Interviewer: We start with a nanobody against a (2Fe-2S) ferredoxin domain-containing protein from Bacillota, both numbered sequentially.

The target: MKDIFVCVGSACHLKGSYDVIEAIKCWVEEHNLKLDVTVKASFCLGHCTSAVSVKIDDEIYSVLAKDVPELLNKKIYGSRV

The starting binder: EVQLAESGGGLVEPGGSLRLSCAASGRGVSFLTMGWGRQAPGKQRELVATIDIYGGIAYVDSVKGRFTISRDNAKNTVYLQMNSLKPEDTAVYYCNAIWEDYYGDLGHSWGQGTQVTVSS

Backbone model:
């Protein structure tokens, strides 16, 4: 089980946290990973950016919904060895 | 099921004020961050004000100083006080929420919207 943390604090949400959450959930469903991956809330990831902060395996990324498939292909499939 | 019920929209003259309310409810969920979006004719829906469960607030620049978001966590209700309204504020205003369910899984919802029209 792997957790993906999405910042849902007011500043990140204004930038579209809801879209990022939906994109992650769609990606997980498309790849049949619902039993392996969970999306969790975080409020402060210490990452002030122009996009939404997402944490995977203690690494923090700044993404918009359109960037989610590329990120997850690299970080989730790359770690499924 | 999560429900968001907006109210308070209407027709107002430029320079006027309106107060929007949104009551959120849902079996087995906690509302983490709430906000207001708007969709003007021919435009994409955009969030303009957000408030999280810890009291963090953010606004887009076009409404800063004119709009005030507030939240009553006990009632799961969010308010938008809109002052100094301009014709360009004319839009359907939607309540928005990020929530987590009983298992900690995240979801999001939009309300059905309330029309705000600013015109002479």
């Amino acid at each position: 089980m792997k957790d993906i943390f999405v910042c849902v604090g007011s500043a990140c949400h204004l930038k579209g946290s809801y879209d990022v959450i939906e994109a992650i959930k769609c990606w997980v469903e498309e790849h049949n990973l619902k039993l392996d991956v969970t999306v969790k809330a975080s409020f402060c990831l210490g990452h002030c950016t122009s996009a939404v902060s997402v944490k995977i395996d203690d690494e923090i990324y700044s993404v918009l919904a359109k960037d989610v498939p590329e990120l997850l292909n690299k970080k989730i499939y790359g770690s499924r060895v | 099921e999560v429900q968001l019920a907006e109210s308070g929209g209407g027709l107002v003259e430029p320079g006027g004020s309106l107060r929007l309310s949104c009551a959120a409810s849902g079996r087995g969920v906690s509302f983490l961050t709430m906000g207001w979006g708007r969709q003007a004719p021919g435009k994409q829906r955009e969030l303009v004000a957000t408030i999280d469960i810890y009291g963090g607030i953010a606004y887009v620049d076009s409404v800063k100083g004119r709009f005030t978001i507030s939240r009553d966590n006990a009632k799961n209700t969010v308010y938008l006080q809109m002052n100094s309204l301009k014709p360009e504020d004319t839009a359907v205003y939607y309540c928005n929420a990020i929530w987590e369910d009983y298992y900690g899984d995240l979801g999001h919802s939009w309300g059905q919207g309330t029309q705000v029209t600013v015109s002479s």

How does it sit?

Designer: Its CDR1 and CDR2 cover target V8, G9, S10 and F43, while framework L47 and V60 rest on target L14. CDR3 runs from target H13 past Y18 and I21 to K25. Structures and effects alike come from computation, with nothing measured in a lab.

Interviewer: What does L32Y/T33S do to binding in the opening round?

Designer: Predicted binding becomes stronger, making this the current lead. In CDR1, Y32 keeps leucine's contacts with target V8 and F43 and also reaches A41. S33 trades threonine's hydrogen bond to the target V8 backbone for one to H13. Either the broader ring or the new bond could explain the gain.

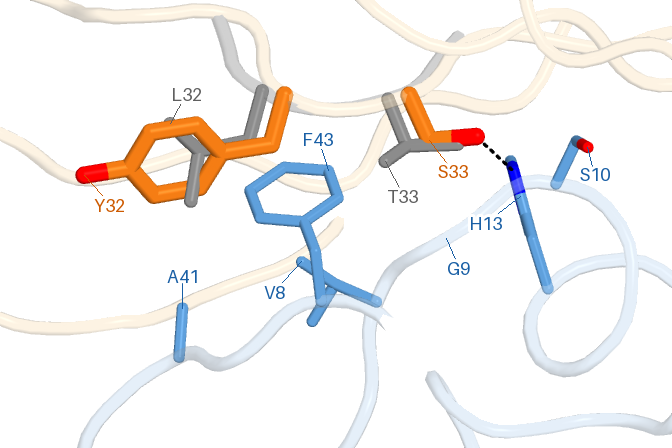
L32Y/T33S near target V8, H13, A41 and F43, with old side chains gray, new ones orange and target residues blue. In every panel, a dashed line is a polar contact in that particular model; the text counts only contacts that most of the models share.

Interviewer: Tell me whether I57M/I98M affects binding.

Designer: It seems to: modelled binding weakens, so the lead stands. Binder position 57 keeps its backbone bond to target S10. In CDR3, M98 retains target V8, H13 and Y18 and adds S17. These contacts don't explain the decline.

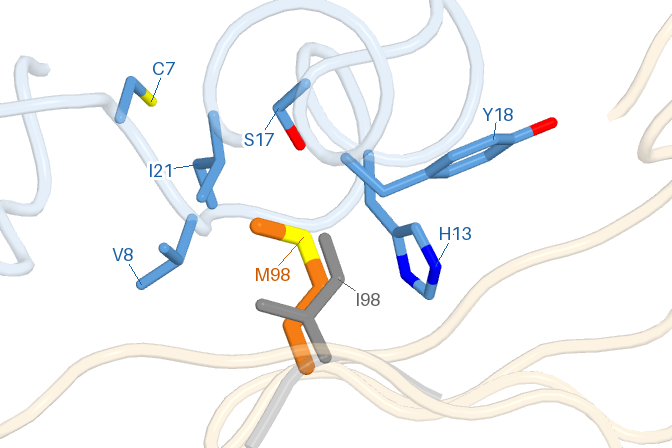
I98M beside target V8, H13, S17 and Y18.

Interviewer: Should G35D/H108S be avoided?

Designer: Yes, predicted binding drops sharply, and no reliable pose emerges. In the lead, CDR1's G35 grazes target H13 and CDR3's H108 lies against target Y18. Aspartate may put charge in a tight space, and serine may leave that ring uncovered.

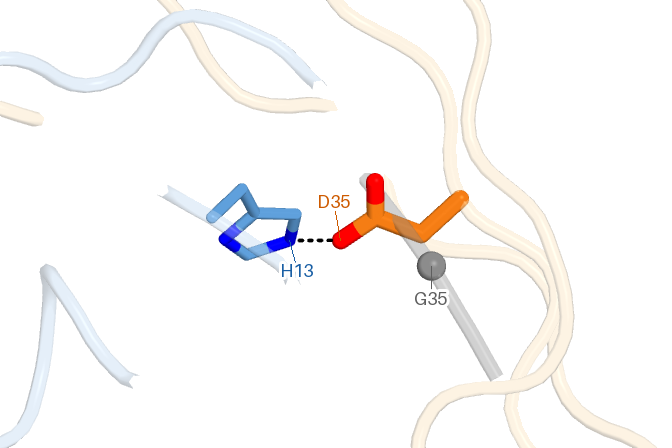
G35D with target H13.

Interviewer: What consequence does I57F/Y59F have?

Designer: Essentially none is predicted, and we keep the lead. In CDR2, F57 still bonds to target S10 through its backbone, and F59 only brushes target L14, as tyrosine did. Neither side chain seems to contribute much.

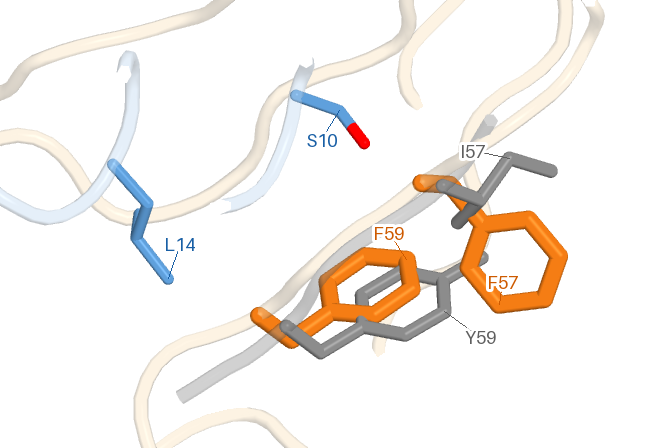
I57F/Y59F near target S10 and L14.

Interviewer: Does G35Q/H108W affect binding?

Designer: It appears to: computed binding is far weaker. Q35 bonds to the target H13 backbone, and W108 adds target E22 to Y18. However, binder L47 loses target H13 and Y18, and binder T50 loses its bond to target S10. The extra bulk may displace these neighbours.

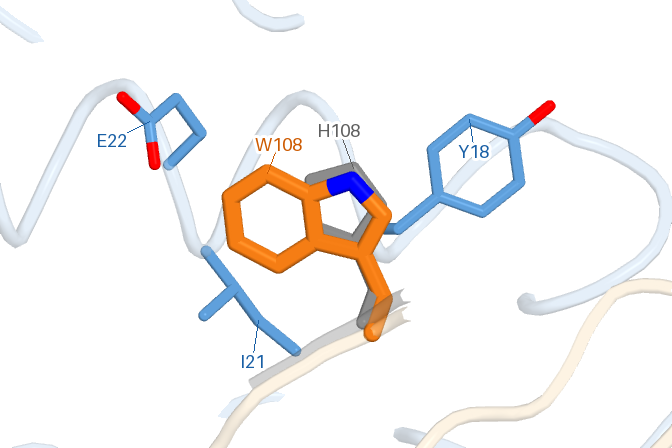
H108W beside target Y18, I21 and E22.

Interviewer: Is G56M/I57W one to avoid?

Designer: Not necessarily; it's predicted to be neutral, and isn't kept. M56 preserves glycine's backbone bond to target S10, while binder W57 and D52 each lose a bond to that serine. This edge of CDR2 looks forgiving.

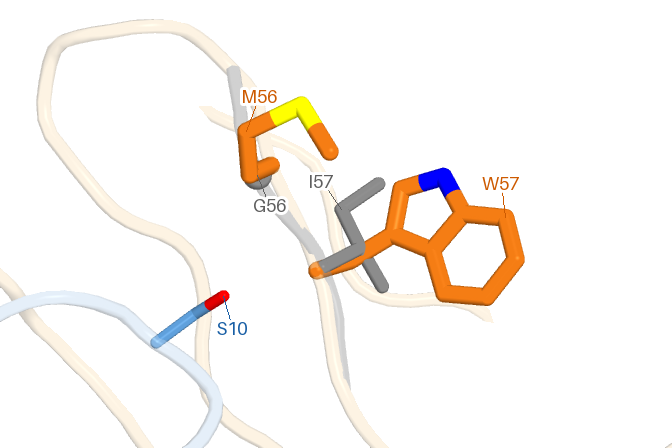
G56M/I57W next to target S10.

Interviewer: What follows from S33L/I57G?

Designer: Predicted binding becomes much weaker. L33 touches target V8, G9 and H13 but cannot make serine's hydrogen bond to H13. Binder G57 and D52 lose their bonds to target S10, and binder Y32 leaves target V8. Crowding by leucine or added flexibility from glycine could be responsible.

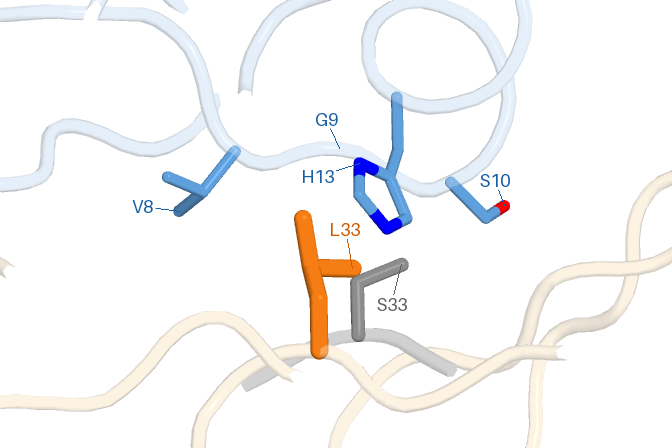
S33L among target V8, G9, S10 and H13.

Interviewer: Tell me whether T50L/I98M changes binding.

Designer: It seems to: modelled binding falls steeply, with no dependable pose. CDR2's T50 normally bonds to the target S10 backbone while nestling against H13 and L14, and leucine lacks the hydroxyl for that. I98M, over target V8, was in an earlier weakened pair and may share the blame.

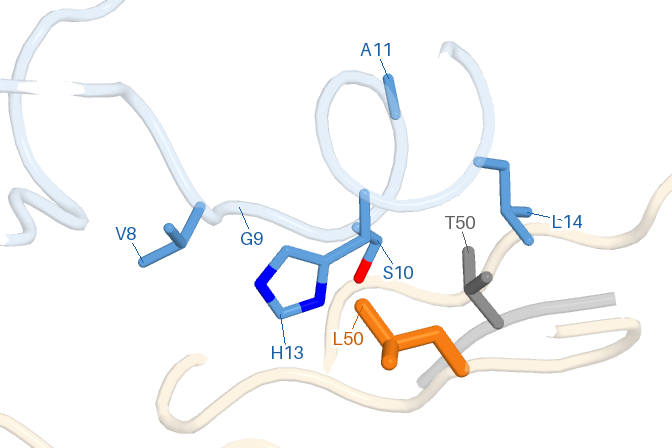
T50L beside target S10, H13 and L14.

Interviewer: Should we steer clear of Y32I/M34Q?

Designer: Yes, binding is expected to drop. I32 keeps target V8 but gives up A41 and F43, while binder position 34 only skims target H13 either way. That suggests the tyrosine's reach matters, though the pair doesn't isolate it.

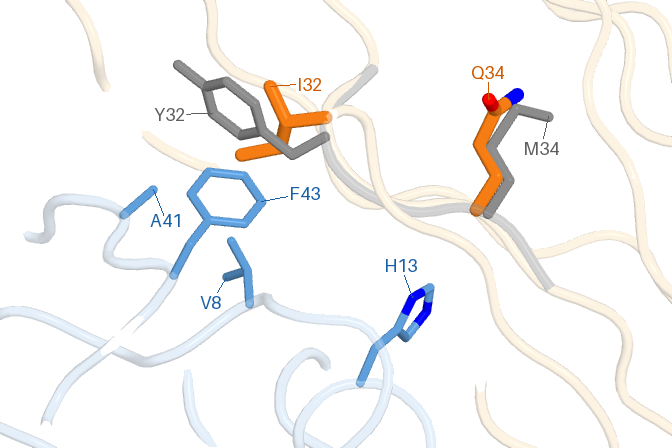
Y32I/M34Q near target V8, H13, A41 and F43.

Interviewer: What is the consequence of S33N/N96W?

Designer: Predicted binding becomes far weaker, and the model finds no convincing pose. Binder S33 and N96 both hydrogen-bond to target H13 in the lead. Enlarging both partners plausibly leaves the histidine too little room.

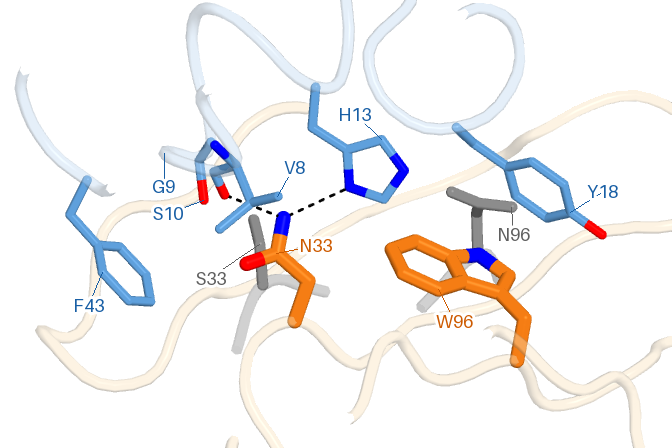
S33N/N96W around target V8, H13 and Y18.

Interviewer: Does D52G/I98L alter binding?

Designer: It doesn't appear to in the prediction, so the lead is unchanged. G52 gives up aspartate's bonds to target S10 and its contact with G9 and F43. L98 covers target V8, H13 and Y18 as isoleucine did. Binder L106 gains target V6, V8 and a backbone bond to V39, which may compensate.

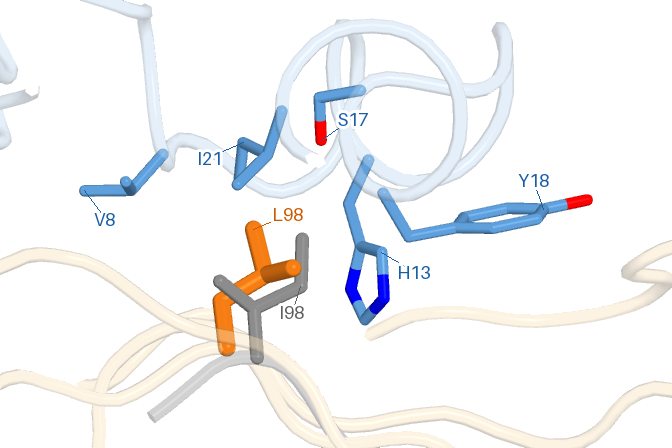
I98L beside target V8, H13 and Y18.

Interviewer: Should T50N/L106F be avoided?

Designer: Yes, computed binding drops a long way. N50 still bonds to target S10, and in CDR3, F106 adds target V39 and K40 to leucine's I21 and A41. Yet binder S33 loses its bond to target H13, and binder L47 leaves target Y18. The new side chains may fit at the expense of the central contacts.

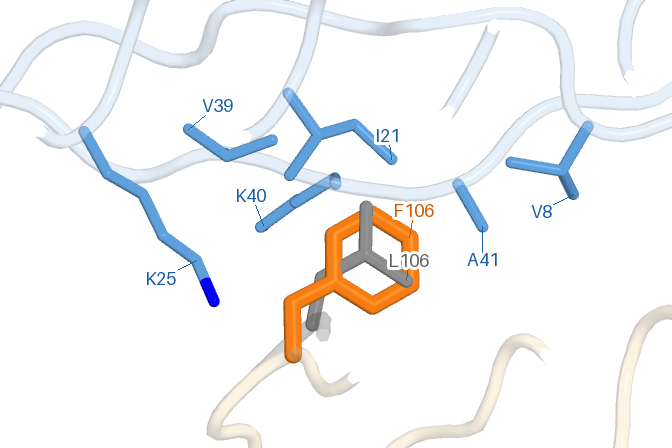
L106F near target I21, K25, V39, K40 and A41.

Interviewer: What effect does D52G/L106K have?

Designer: Predicted binding becomes much weaker, with no trustworthy pose. D52G again removes the side chain facing target S10, but it was tolerated alongside I98L. Suspicion therefore falls on lysine, which brings positive charge to where leucine met target I21 and A41, close to target K25.

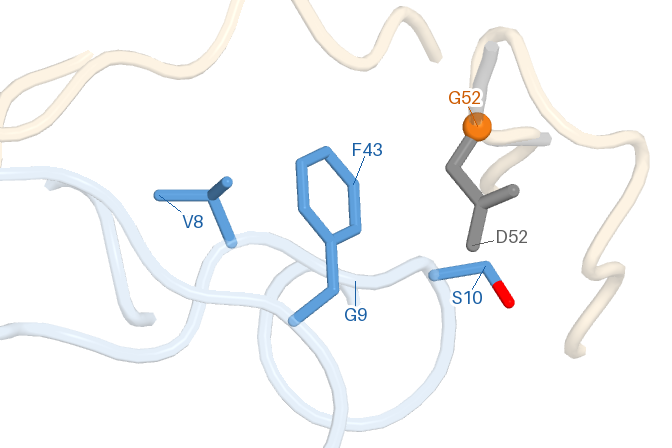
D52G laid onto the current lead's pose, near target G9, S10 and F43.

Interviewer: Tell me whether D52L/Y59F matters.

Designer: It seems to: modelled binding weakens greatly. L52 keeps only target F43, binder I53 loses that ring, and binder G56 loses its bond to target S10. F59 still only brushes target L14 and was tolerated earlier. Since glycine could replace D52 in one pairing, I suspect leucine's greasy bulk beside the serine more than the missing acid.

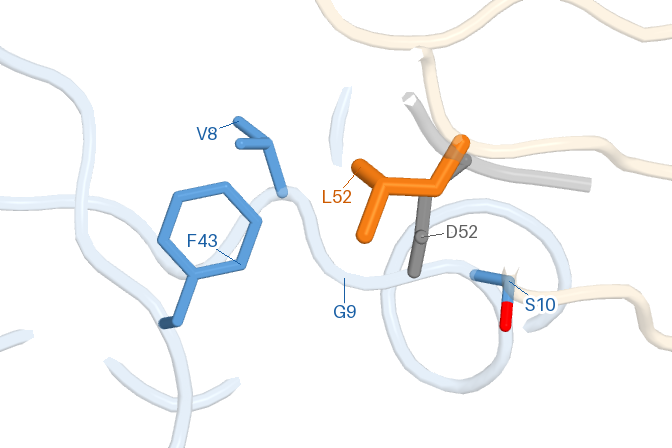
D52L beside target G9, S10 and F43.

Interviewer: Is G56A/I57T best avoided?

Designer: Not necessarily; the prediction is neutral, and the lead stays. A56 holds the backbone bond to target S10, while binder T57 and D52 each give one up. Small side chains seem to do about as well here as large ones.

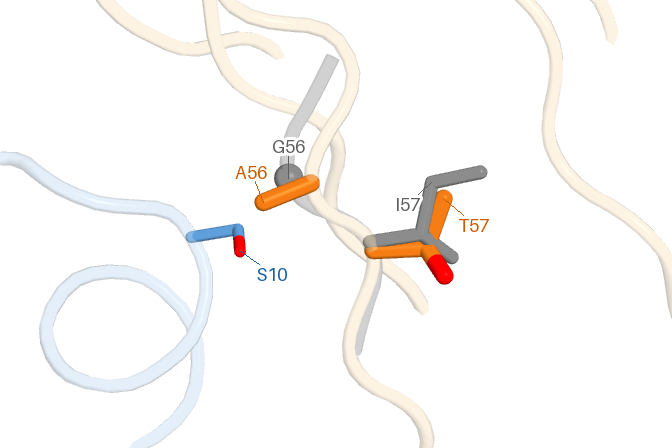
G56A/I57T next to target S10.

Interviewer: What consequence does G56R/G107D have?

Designer: Predicted binding becomes stronger, and this becomes the current lead. R56 keeps the backbone bond to target S10, though binder I57 loses its own and binder D52 leaves target F43. In CDR3, D107 forms a salt bridge with target K25, which glycine hardly touched. Binder D105 joins it, and binder H108 bonds to target E22. Charge pairing is the likeliest explanation, though neither substitution appears alone.

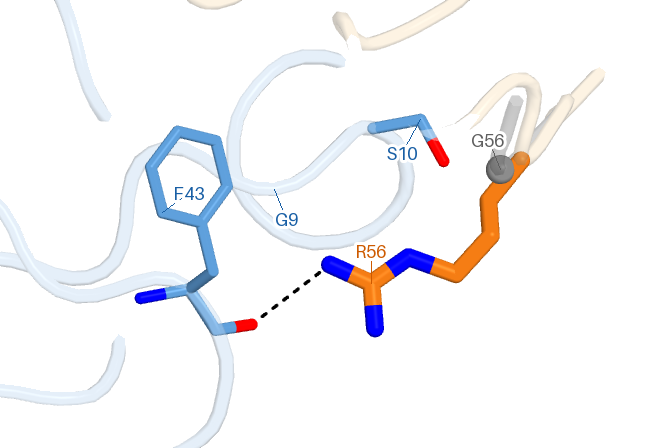
G56R near target G9, S10 and F43.

Interviewer: Which design comes out best overall?

Designer: The one carrying L32Y/T33S/G56R/G107D. It is predicted to bind far better than the start, with moderate confidence in the interface.

Its sequence: EVQLAESGGGLVEPGGSLRLSCAASGRGVSFYSMGWGRQAPGKQRELVATIDIYGRIAYVDSVKGRFTISRDNAKNTVYLQMNSLKPEDTAVYYCNAIWEDYYGDLDHSWGQGTQVTVSS

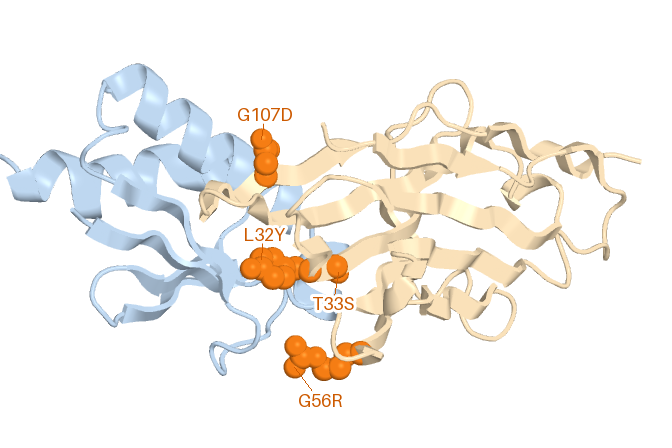
The whole final complex, with the target pale blue, the binder pale orange and the side chains that differ from the start as orange spheres.

Interviewer: So what does this target want from a binder?

Designer: The predictions favor compact polar side chains around target S10 and H13, supplied by binder S33, T50 and N96. They favor an aromatic at binder 32 spanning target V8, A41 and F43, isoleucine or leucine at 98, and leucine at 106 against target I21. Binder L47, H108 and W110 cover target Y18, and acids at binder 105 and 107 suit target K25.

Binder positions 56, 57 and 59 tolerate some variety. The predictions argue against larger side chains at binder 33, 35, 50 and 96, leucine at 52, methionine at 98, lysine or phenylalanine at 106, and serine or tryptophan at 108. Every substitution came in a pair, so these individual preferences remain inferences.